# Mutating a minibinder against an Eikenella immunity protein

The starting design was a 72-residue minibinder that laid three strands and a loop across a mostly helical surface of its target, an Immunity protein 30 domain-containing protein from Eikenella.

Target sequence, possibly a single domain of the protein: MKNVLEYNRILSKYRGDFDNYWYDYLVFNAIEIIDKFNDSEWEFLLNDLKNKKDELWYVAFIDTLSEIENFHNALASCILIFDKSSYEVQVSIIDTMNSILGTKKVTRDIMKKIKYIVVDFAPKSSIDSIVFHSLLSKLDHSK

Starting binder sequence: MAEKYELLDEFEREEDGVLYVLLKVRDKETGRLRRILLVKKNGKWTALFAPSIRKLREIIEISEEKAKEFQQ

Computed backbone of the complex, before any changes:
């Protein structure tokens, strides 16, 4: 649980959209720590995601997921929290899943699960629409 | 661009007569992820750089508000 505590400590420093220190430095420190998670630490984190957390924590969390080695658990996290997440967190999740699917291959069953959870997403801006349709394109063309 | 950035993903979509190309790249020197949005409107391209989609959206929203102010 040492790595979970350190990961959460780093995420707690995120101050939002204008936090250049997070985007340039802290996010990579967080990624380094979560890449050290053993199965027990991942099981703890995935169960803890069922608890209510601050929106800012979720945004920071999702920002780390597109780059981590354990992309299966990254996708599992995204799938687990999508429906209960705010619009802003849902956009971040769509962006992250789009990034993972741009470089990684996953099973058809995972692709169907992702499509099912995002099918009703209604983007509120052109940029959100573009990233959403980028994800949909990958889900429709994958084998 | 290829010398500085590794292309990780690319997606193109036209909405309301505006062509968008969304790129995800890795800065080869720092390892950092960046988003590049190329926008073609009225035959002209512009490029926007941001660390995330949320930041990219903010940049565009600010630019649109400023453009409306100048049209008045």
């Amino acid at each position: 649980m040492k790595n979970v505590l350190e990961y959460n400590r780093i995420l707690s420093k995120y101050r939002g959209d204008f936090d250049n220190y997070w985007y340039d430095y802290l996010v990579f420190n967080a990624i380094e720590i979560i890449d050290k998670f053993n199965d027990s630490e991942w099981e703890f984190l995935l169960n803890d995601l069922k608890n209510k957390k601050d929106e800012l924590w979720y945004v920071a969390f999702i920002d780390t997921l597109s780059e981590i080695e354990n992309f299966h658990n990254a996708l599992a996290s995204c799938i687990l929290i999508f429906d209960k997440s705010s619009y802003e967190v849902q956009v971040s999740i769509i962006d992250t899943m789009n990034s993972i699917l741009g470089t990684k291959k996953v099973t058809r069953d995972i692709m169907k699960k992702i499509k099912y959870i995002v099918v009703d997403f209604a983007p509120k801006s052109s940029i959100d629409s573009i990233v959403f349709h980028s994800l949909l394109s990958k889900l429709d063309h994958s084998k | 661009m290829a010398e500085k950035y590794e292309l990780l993903d690319e997606f193109e979509r036209e909405e309301d007569g505006v062509l968008y190309v969304l790129l995800k790249v890795r800065d080869k020197e720092t390892g950092r992820l960046r988003r590049i949005l190329l926008v073609k409107k009225n035959g002209k391209w512009t490029a926007l750089f941001a660390p995330s989609i949320r930041k990219l959206r903010e940049i565009i929203e600010i630019s649109e508000e400023k453009a409306k102010e100048f049209q008045q």

The binder's Phe11, Tyr20, Leu22 and Leu37 rested on the target stretch from Ser126 to Ser137. In the binder's loop, Arg54 and Arg57 reached toward acidic target residues.

All structures and effects on binding described here were computed, not measured, and may be mistaken. Each mutant of the binder was compared with the parent, meaning the best design up to that point.

## The loop and the central strands

R32F/K55R/R57L scored far below the parent. Arg32 had lain against target Phe28, Lys55 had touched target Phe18, and Arg57 had formed salt bridges with target Glu88 and Asp128. Putting leucine beside those acids may have been costly, but the mutant could not be placed reliably on the target, and no single mutation could be blamed.

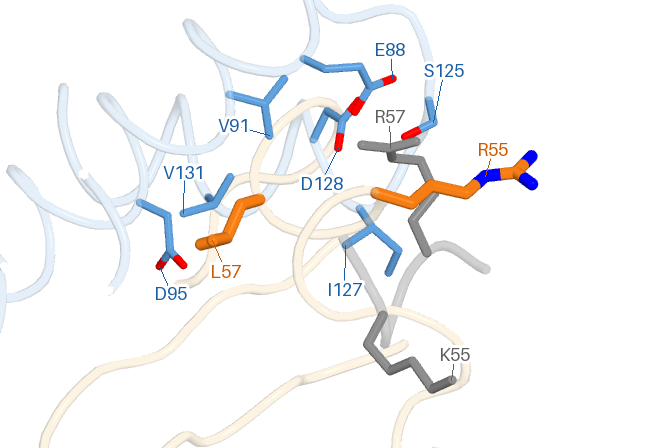
R57L and K55R overlaid on the parent's pose near target Glu88, Asp95 and Asp128, with old side chains gray, new ones orange and target residues blue. These views use one predicted model apiece and draw its polar contacts as dashes; the discussion ignores those that don't recur across predictions.

Y20L/L22I/K24E was predicted to be strongly deleterious. In the parent, Tyr20 covered target Ser126 and Ile130, Leu22 met target Ile130 and Val131, and Lys24 hydrogen-bonded to target Ser99. The mutant reshaped two hydrophobic contacts and reversed a charge at once, and its position on the target was uncertain.

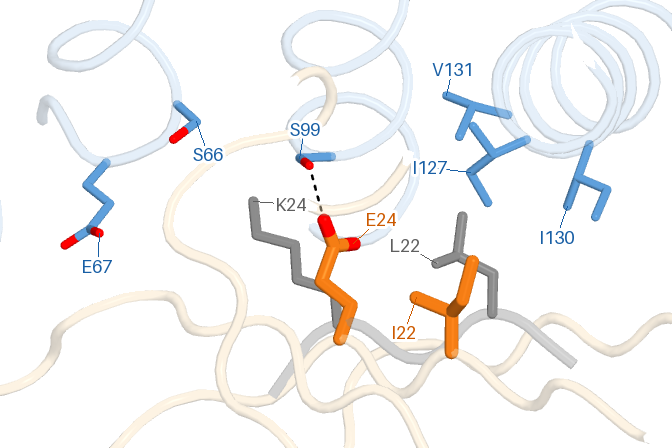
K24E and L22I with target Glu67, Ser99, Ile130 and Val131.

R54N was predicted to be neutral. Arg54 had made salt bridges with target Asp17 and Asp63, hydrogen bonds with target Tyr23 and Ser92, and a contact with target Val59. The shorter asparagine kept only the bond to Ser92, while binder Ile53 gained contact with target Val91. Salt bridges can be worth less than they look, because charged groups must shed water to form them. The parent was retained.

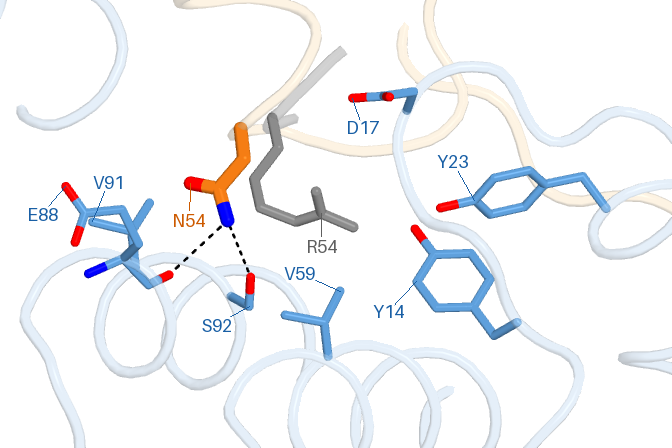
R54N among target Asp17, Tyr23, Val59 and Ser92.

F11M/L22F/K55L scored below the parent. It replaced the ring lying on target His133, Ser134 and Ser137, enlarged the side chain on target Ile130 and Val131, and removed a charge beside target Phe18. All the new residues were hydrophobic, yet no dependable pose emerged, so greasiness alone was apparently not enough.

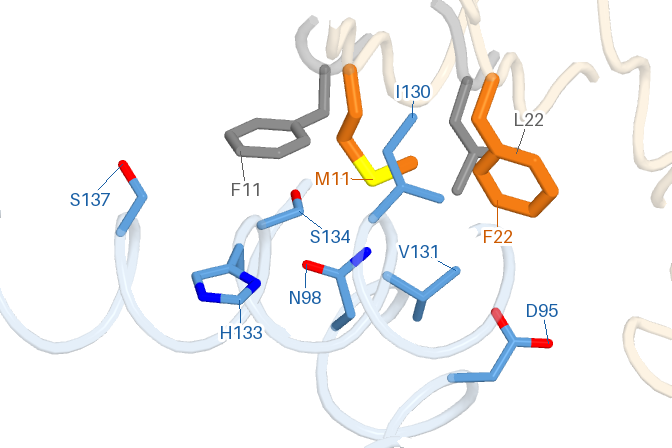
F11M and L22F beside target Ile130, Val131, His133 and Ser134.

L33R/R54N/I59P was predicted to be beneficial and became the parent. Arg33 kept leucine's contact with target Glu67 and added a hydrogen bond to the backbone of target Ser66. Asn54 again bonded to target Ser92, and position 59 had no lasting target contact before or after. Binder Tyr20 and Lys24 gained hydrogen bonds, while binder Arg26 lost its salt bridge to target Glu67. Since R54N alone had been neutral, the gain may have come from arginine suiting a polar surface, proline stiffening the loop, or the combination.

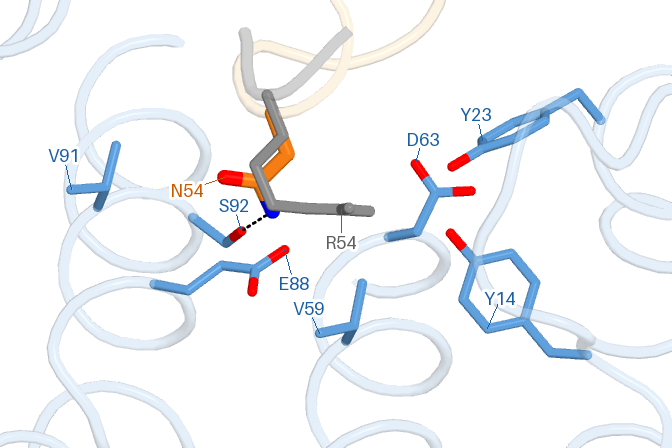
R54N with target Tyr23, Asp63, Glu88 and Ser92.

## The third strand and its neighbors

L22D/R33H fell far below its parent in score. Asp22 no longer engaged target Ile130 and Val131, a hydrophobic surface that offers a carboxylate no partner. The binder adopted a different pose, with His33 against target Asp17 and Phe18 instead of Ser66 and Glu67. Losing the leucine was a plausible cause, though the histidine may have contributed.

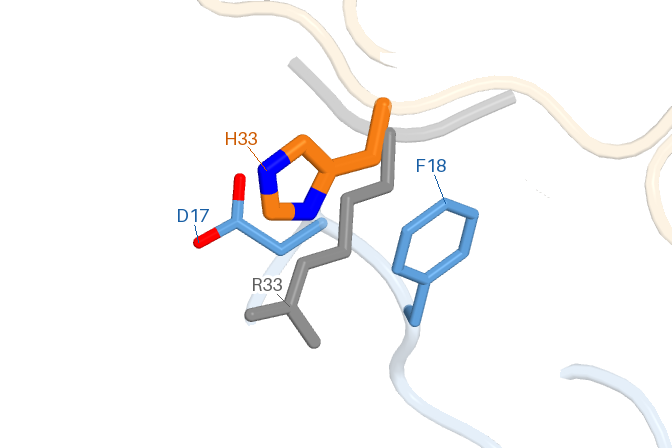
R33H near target Asp17 and Phe18, with the parent laid onto the mutant's pose.

R34E scored level with the parent and was not kept. Arg34 had paired with target Asp24, whereas glutamate made no persistent contact. Nearby contacts were reshuffled, with binder Arg26 regaining target Glu67 and binder Arg32 trading target Phe28 for a hydrogen bond to target Asn20. These shifts may have offset the lost salt bridge.

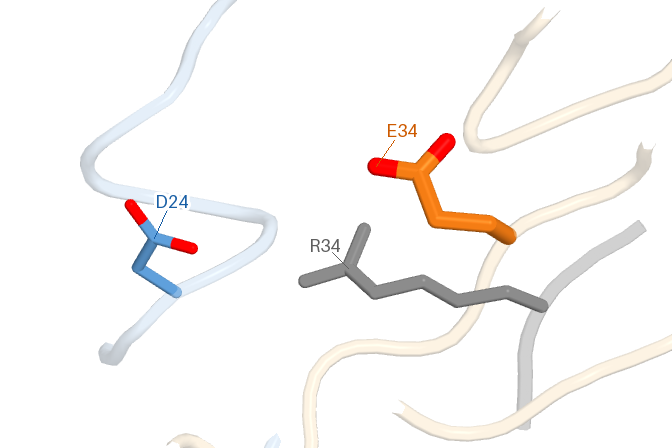
R34E and target Asp24.

## The first strand and the helix beneath it

For R13M, the prediction was deleterious. Methionine preserved arginine's packing against target Ile130 and His133 but could not reproduce its hydrogen bond to His133. The bonds from binder Glu15 to target Ser129 and from binder Tyr20 to target Ser126 also disappeared, as did the salt bridge of binder Arg34. Arginine's polar tip therefore seemed to matter in addition to its nonpolar stem.

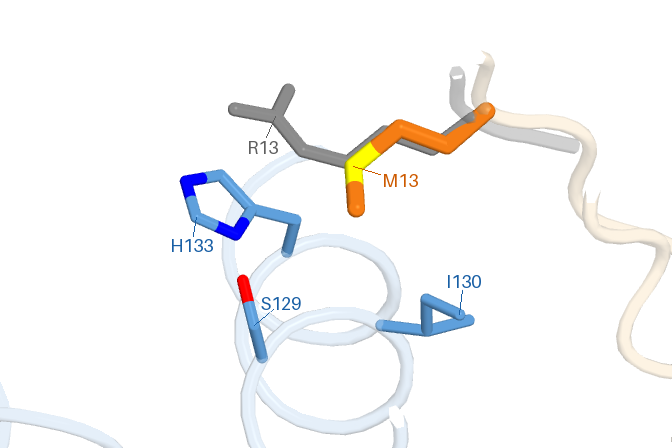
R13M beside target Ser129, Ile130 and His133.

F11L also scored below the parent. Leucine still touched target Ile130 and Ser134, but exchanged target His133 for Val131. Binder Arg13 lost its hydrogen bond to His133, and binder Leu22 lost contact with Val131. The broad phenyl ring probably covered the helix in a way that also kept its neighbors seated.

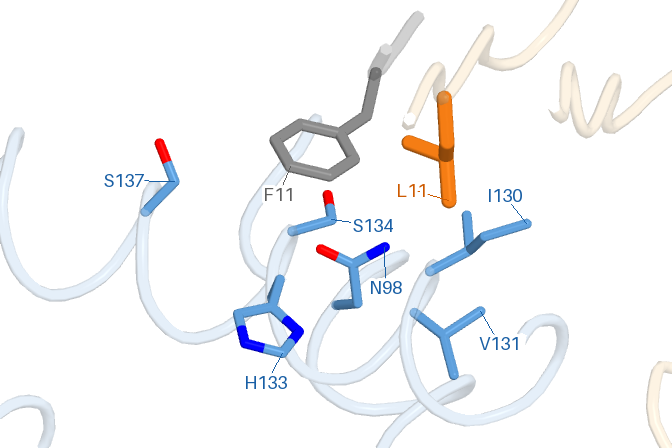
F11L against target Ile130, Val131, His133 and Ser134.

## The acidic patch and the hydrophobic center

R32K/I53R/K55V was predicted to be deleterious. Lys32 stayed on target Phe28 and added a bond to the backbone of target Asp24, while Val55 moved from target Phe18 to Asp17 and Tyr23. Ile53 had packed against target Asp95, Ile127 and Val131, but arginine turned toward target Val91 and formed salt bridges with Glu88 and Asp128. The new pairings may not have repaid the lost packing and the polar contacts shed by binder Tyr20, Arg33 and Arg34, although no mutation was isolated.

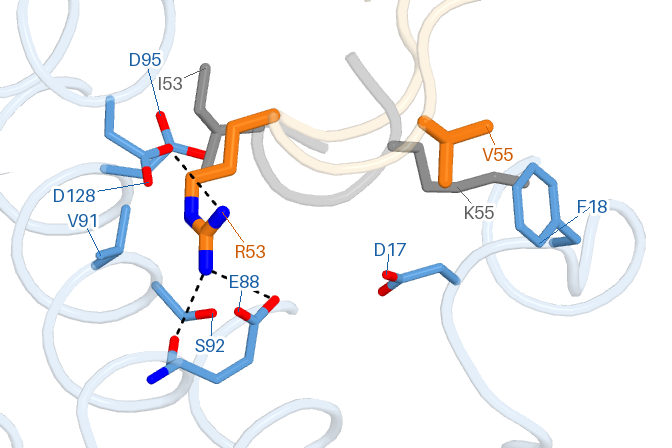
I53R and K55V with target Asp17, Phe18, Glu88, Val91 and Asp128.

On its own, L22N scored far below the parent and left the binder without a credible pose. Asparagine is close to leucine in size, but its amide needs hydrogen-bond partners that the side chains of target Ile130 and Val131 cannot supply. This pointed to a need for nonpolar packing at position 22.

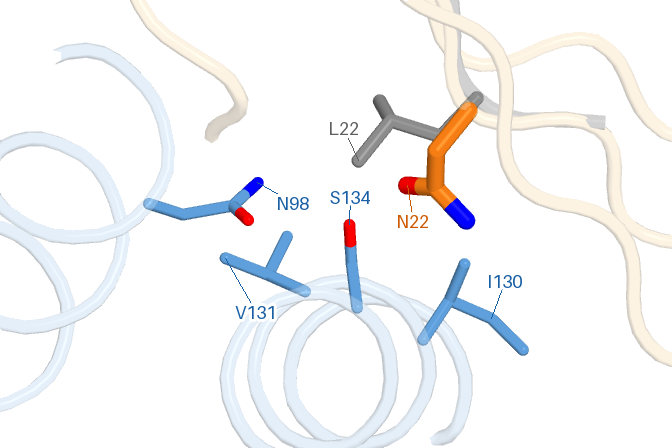
L22N superimposed on the parent's pose beside target Ile130 and Val131.

The reversion N54R came out neutral in the prediction, so Asn54 stayed. Arginine gave up the hydrogen bond to target Ser92 for salt bridges with target Asp17 and Glu88 and contact with target Val91. In two backgrounds, then, the extra charge pairs at this position had brought no net advantage.

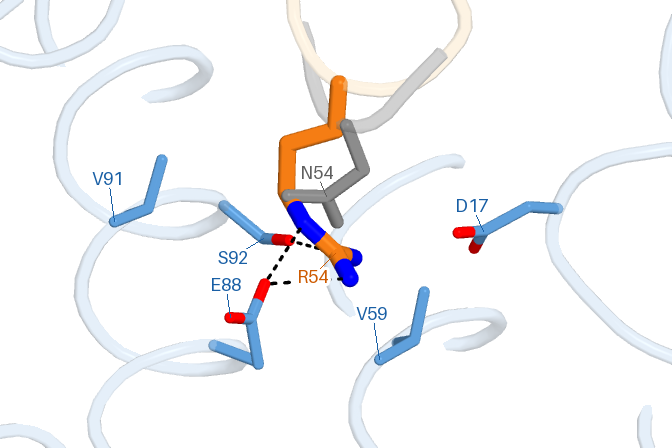
N54R with target Asp17, Glu88, Val91 and Ser92.

F11S/R32L/P51E was predicted to be highly deleterious, and its placement was unreliable. It stripped the ring from target Ile130, His133 and Ser134, shortened the side chain on target Phe28, and replaced the proline on target Tyr23 with an acid. The ring's loss fit the earlier F11L result, but the other mutations could also have hurt.

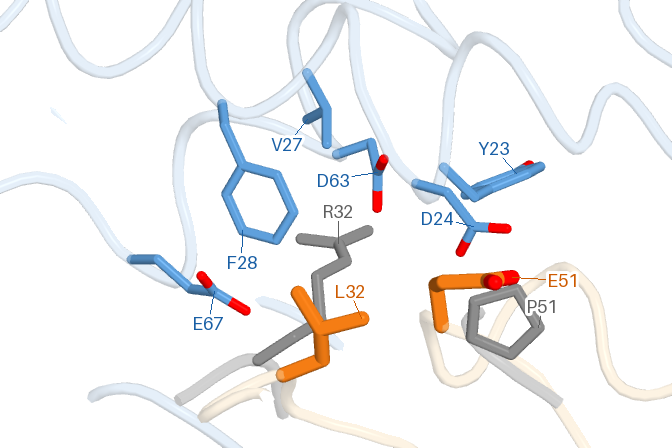
R32L and P51E mapped onto the parent's pose near target Tyr23, Asp24, Phe28 and Asp63.

K24L/I53A scored above the parent and replaced it. Lys24 had bonded to target Asp95 and Ser99, whereas leucine simply rested on Ser99. Alanine only grazed target Asp95, Ile127 and Val131, where isoleucine had packed. Binder Tyr20 and Arg33 lost hydrogen bonds, but the first strand gained contacts, with Leu8 on target Thr103, Asp9 on target Gly102 and Phe11 on target Ser137. Less bulk or less buried charge may have let the binder settle differently, though the two mutations were not separated.

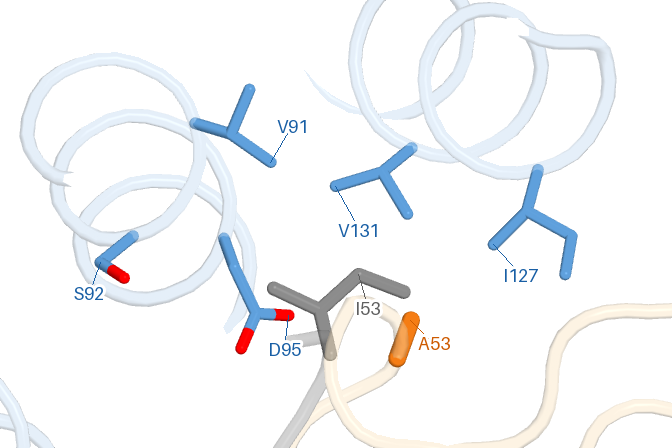
I53A facing target Asp95, Ile127 and Val131.

## The strand edge and the loop

D9H/F11L/L22Y scored well below the new parent, with no trustworthy pose. It removed the acid paired with target Lys138, repeated the unfavorable F11L, and put a larger, hydroxyl-bearing ring where leucine had met target Ile130 and Val131. Their separate costs were unknown.

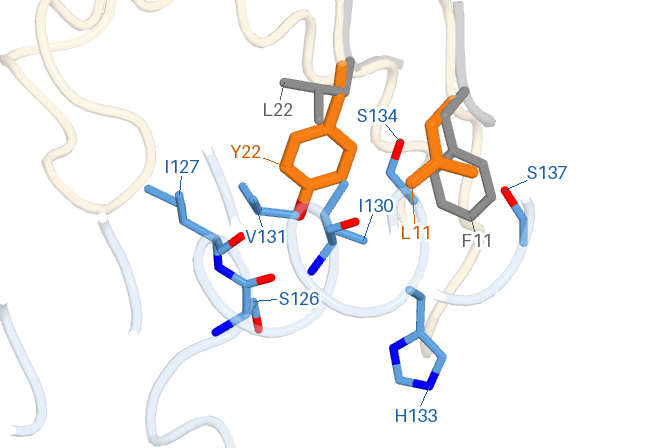
F11L and L22Y overlaid on the parent's pose along target Ile130, Val131, His133 and Ser134.

S52K was predicted to be beneficial and was carried forward. Serine had hardly reached target Asp95. The longer lysine formed a salt bridge with it and hydrogen-bonded to target Thr96 and to both the side chain and backbone of target Ser92. Binder Arg35 and Arg57 gained polar contacts, while Asn54 and Arg32 lost some. The likely advantage was an amino group arriving where an acid and several other oxygens could receive it.

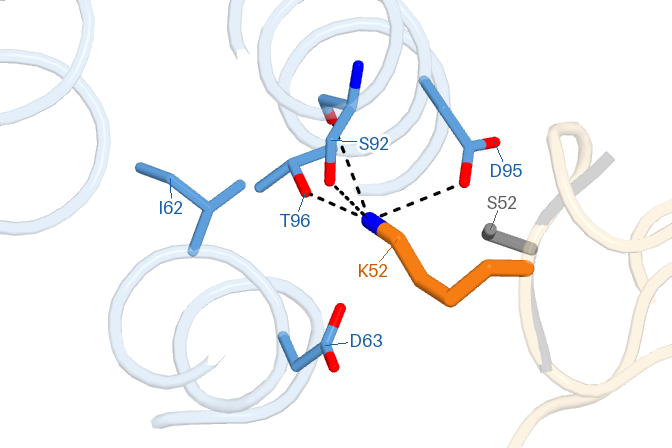
S52K with target Ser92, Asp95 and Thr96.

With D9K, the score dropped far below the parent's. Asp9 had touched target Gly102 and formed a salt bridge with target Lys138. The mutant could not be positioned with confidence, but replacing an attraction with repulsion between two lysines was a reasonable explanation.

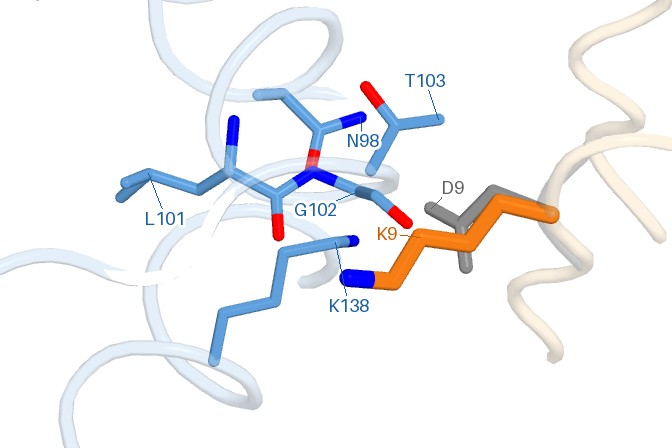
D9K laid onto the parent's pose near target Gly102, Thr103 and Lys138.

## What the target wants from a binder

The best design carried K24L/L33R/S52K/I53A/R54N/I59P. It scored far above the starting design, and its interface was modelled with confidence.

Final binder sequence: MAEKYELLDEFEREEDGVLYVLLLVRDKETGRRRRILLVKKNGKWTALFAPKANKLREPIEISEEKAKEFQQ

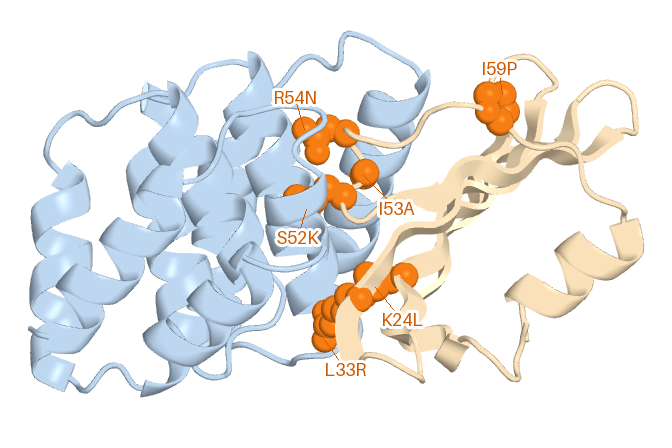
The final complex, with the target pale blue, the binder pale orange and the side chains that differ from the start as orange spheres.

The predictions favored a hydrophobic center of particular shape, with binder Phe11 spanning target Ile130 to Ser137 and binder Leu22 on target Ile130 and Val131. Every mutant that altered either position scored lower, although only F11L and L22N were tested alone.

Around that center, they favored well-matched charges on the binder: an acid at position 9 for target Lys138, arginine at 13 for target His133, and lysine at 52 for target Ser92, Asp95 and Thr96. Binder Arg33, which ended up bonding to target Ser99 and Thr103, was supported only in combination, as were the nonpolar Leu24, the small Ala53 and Pro59. Binder positions 34 and 54 tolerated the substitutions tried, despite changes in their salt bridges.

The predictions argued against making binder position 22 polar, shrinking the ring at 11, removing the polar tip at 13, or placing a positive charge opposite target Lys138.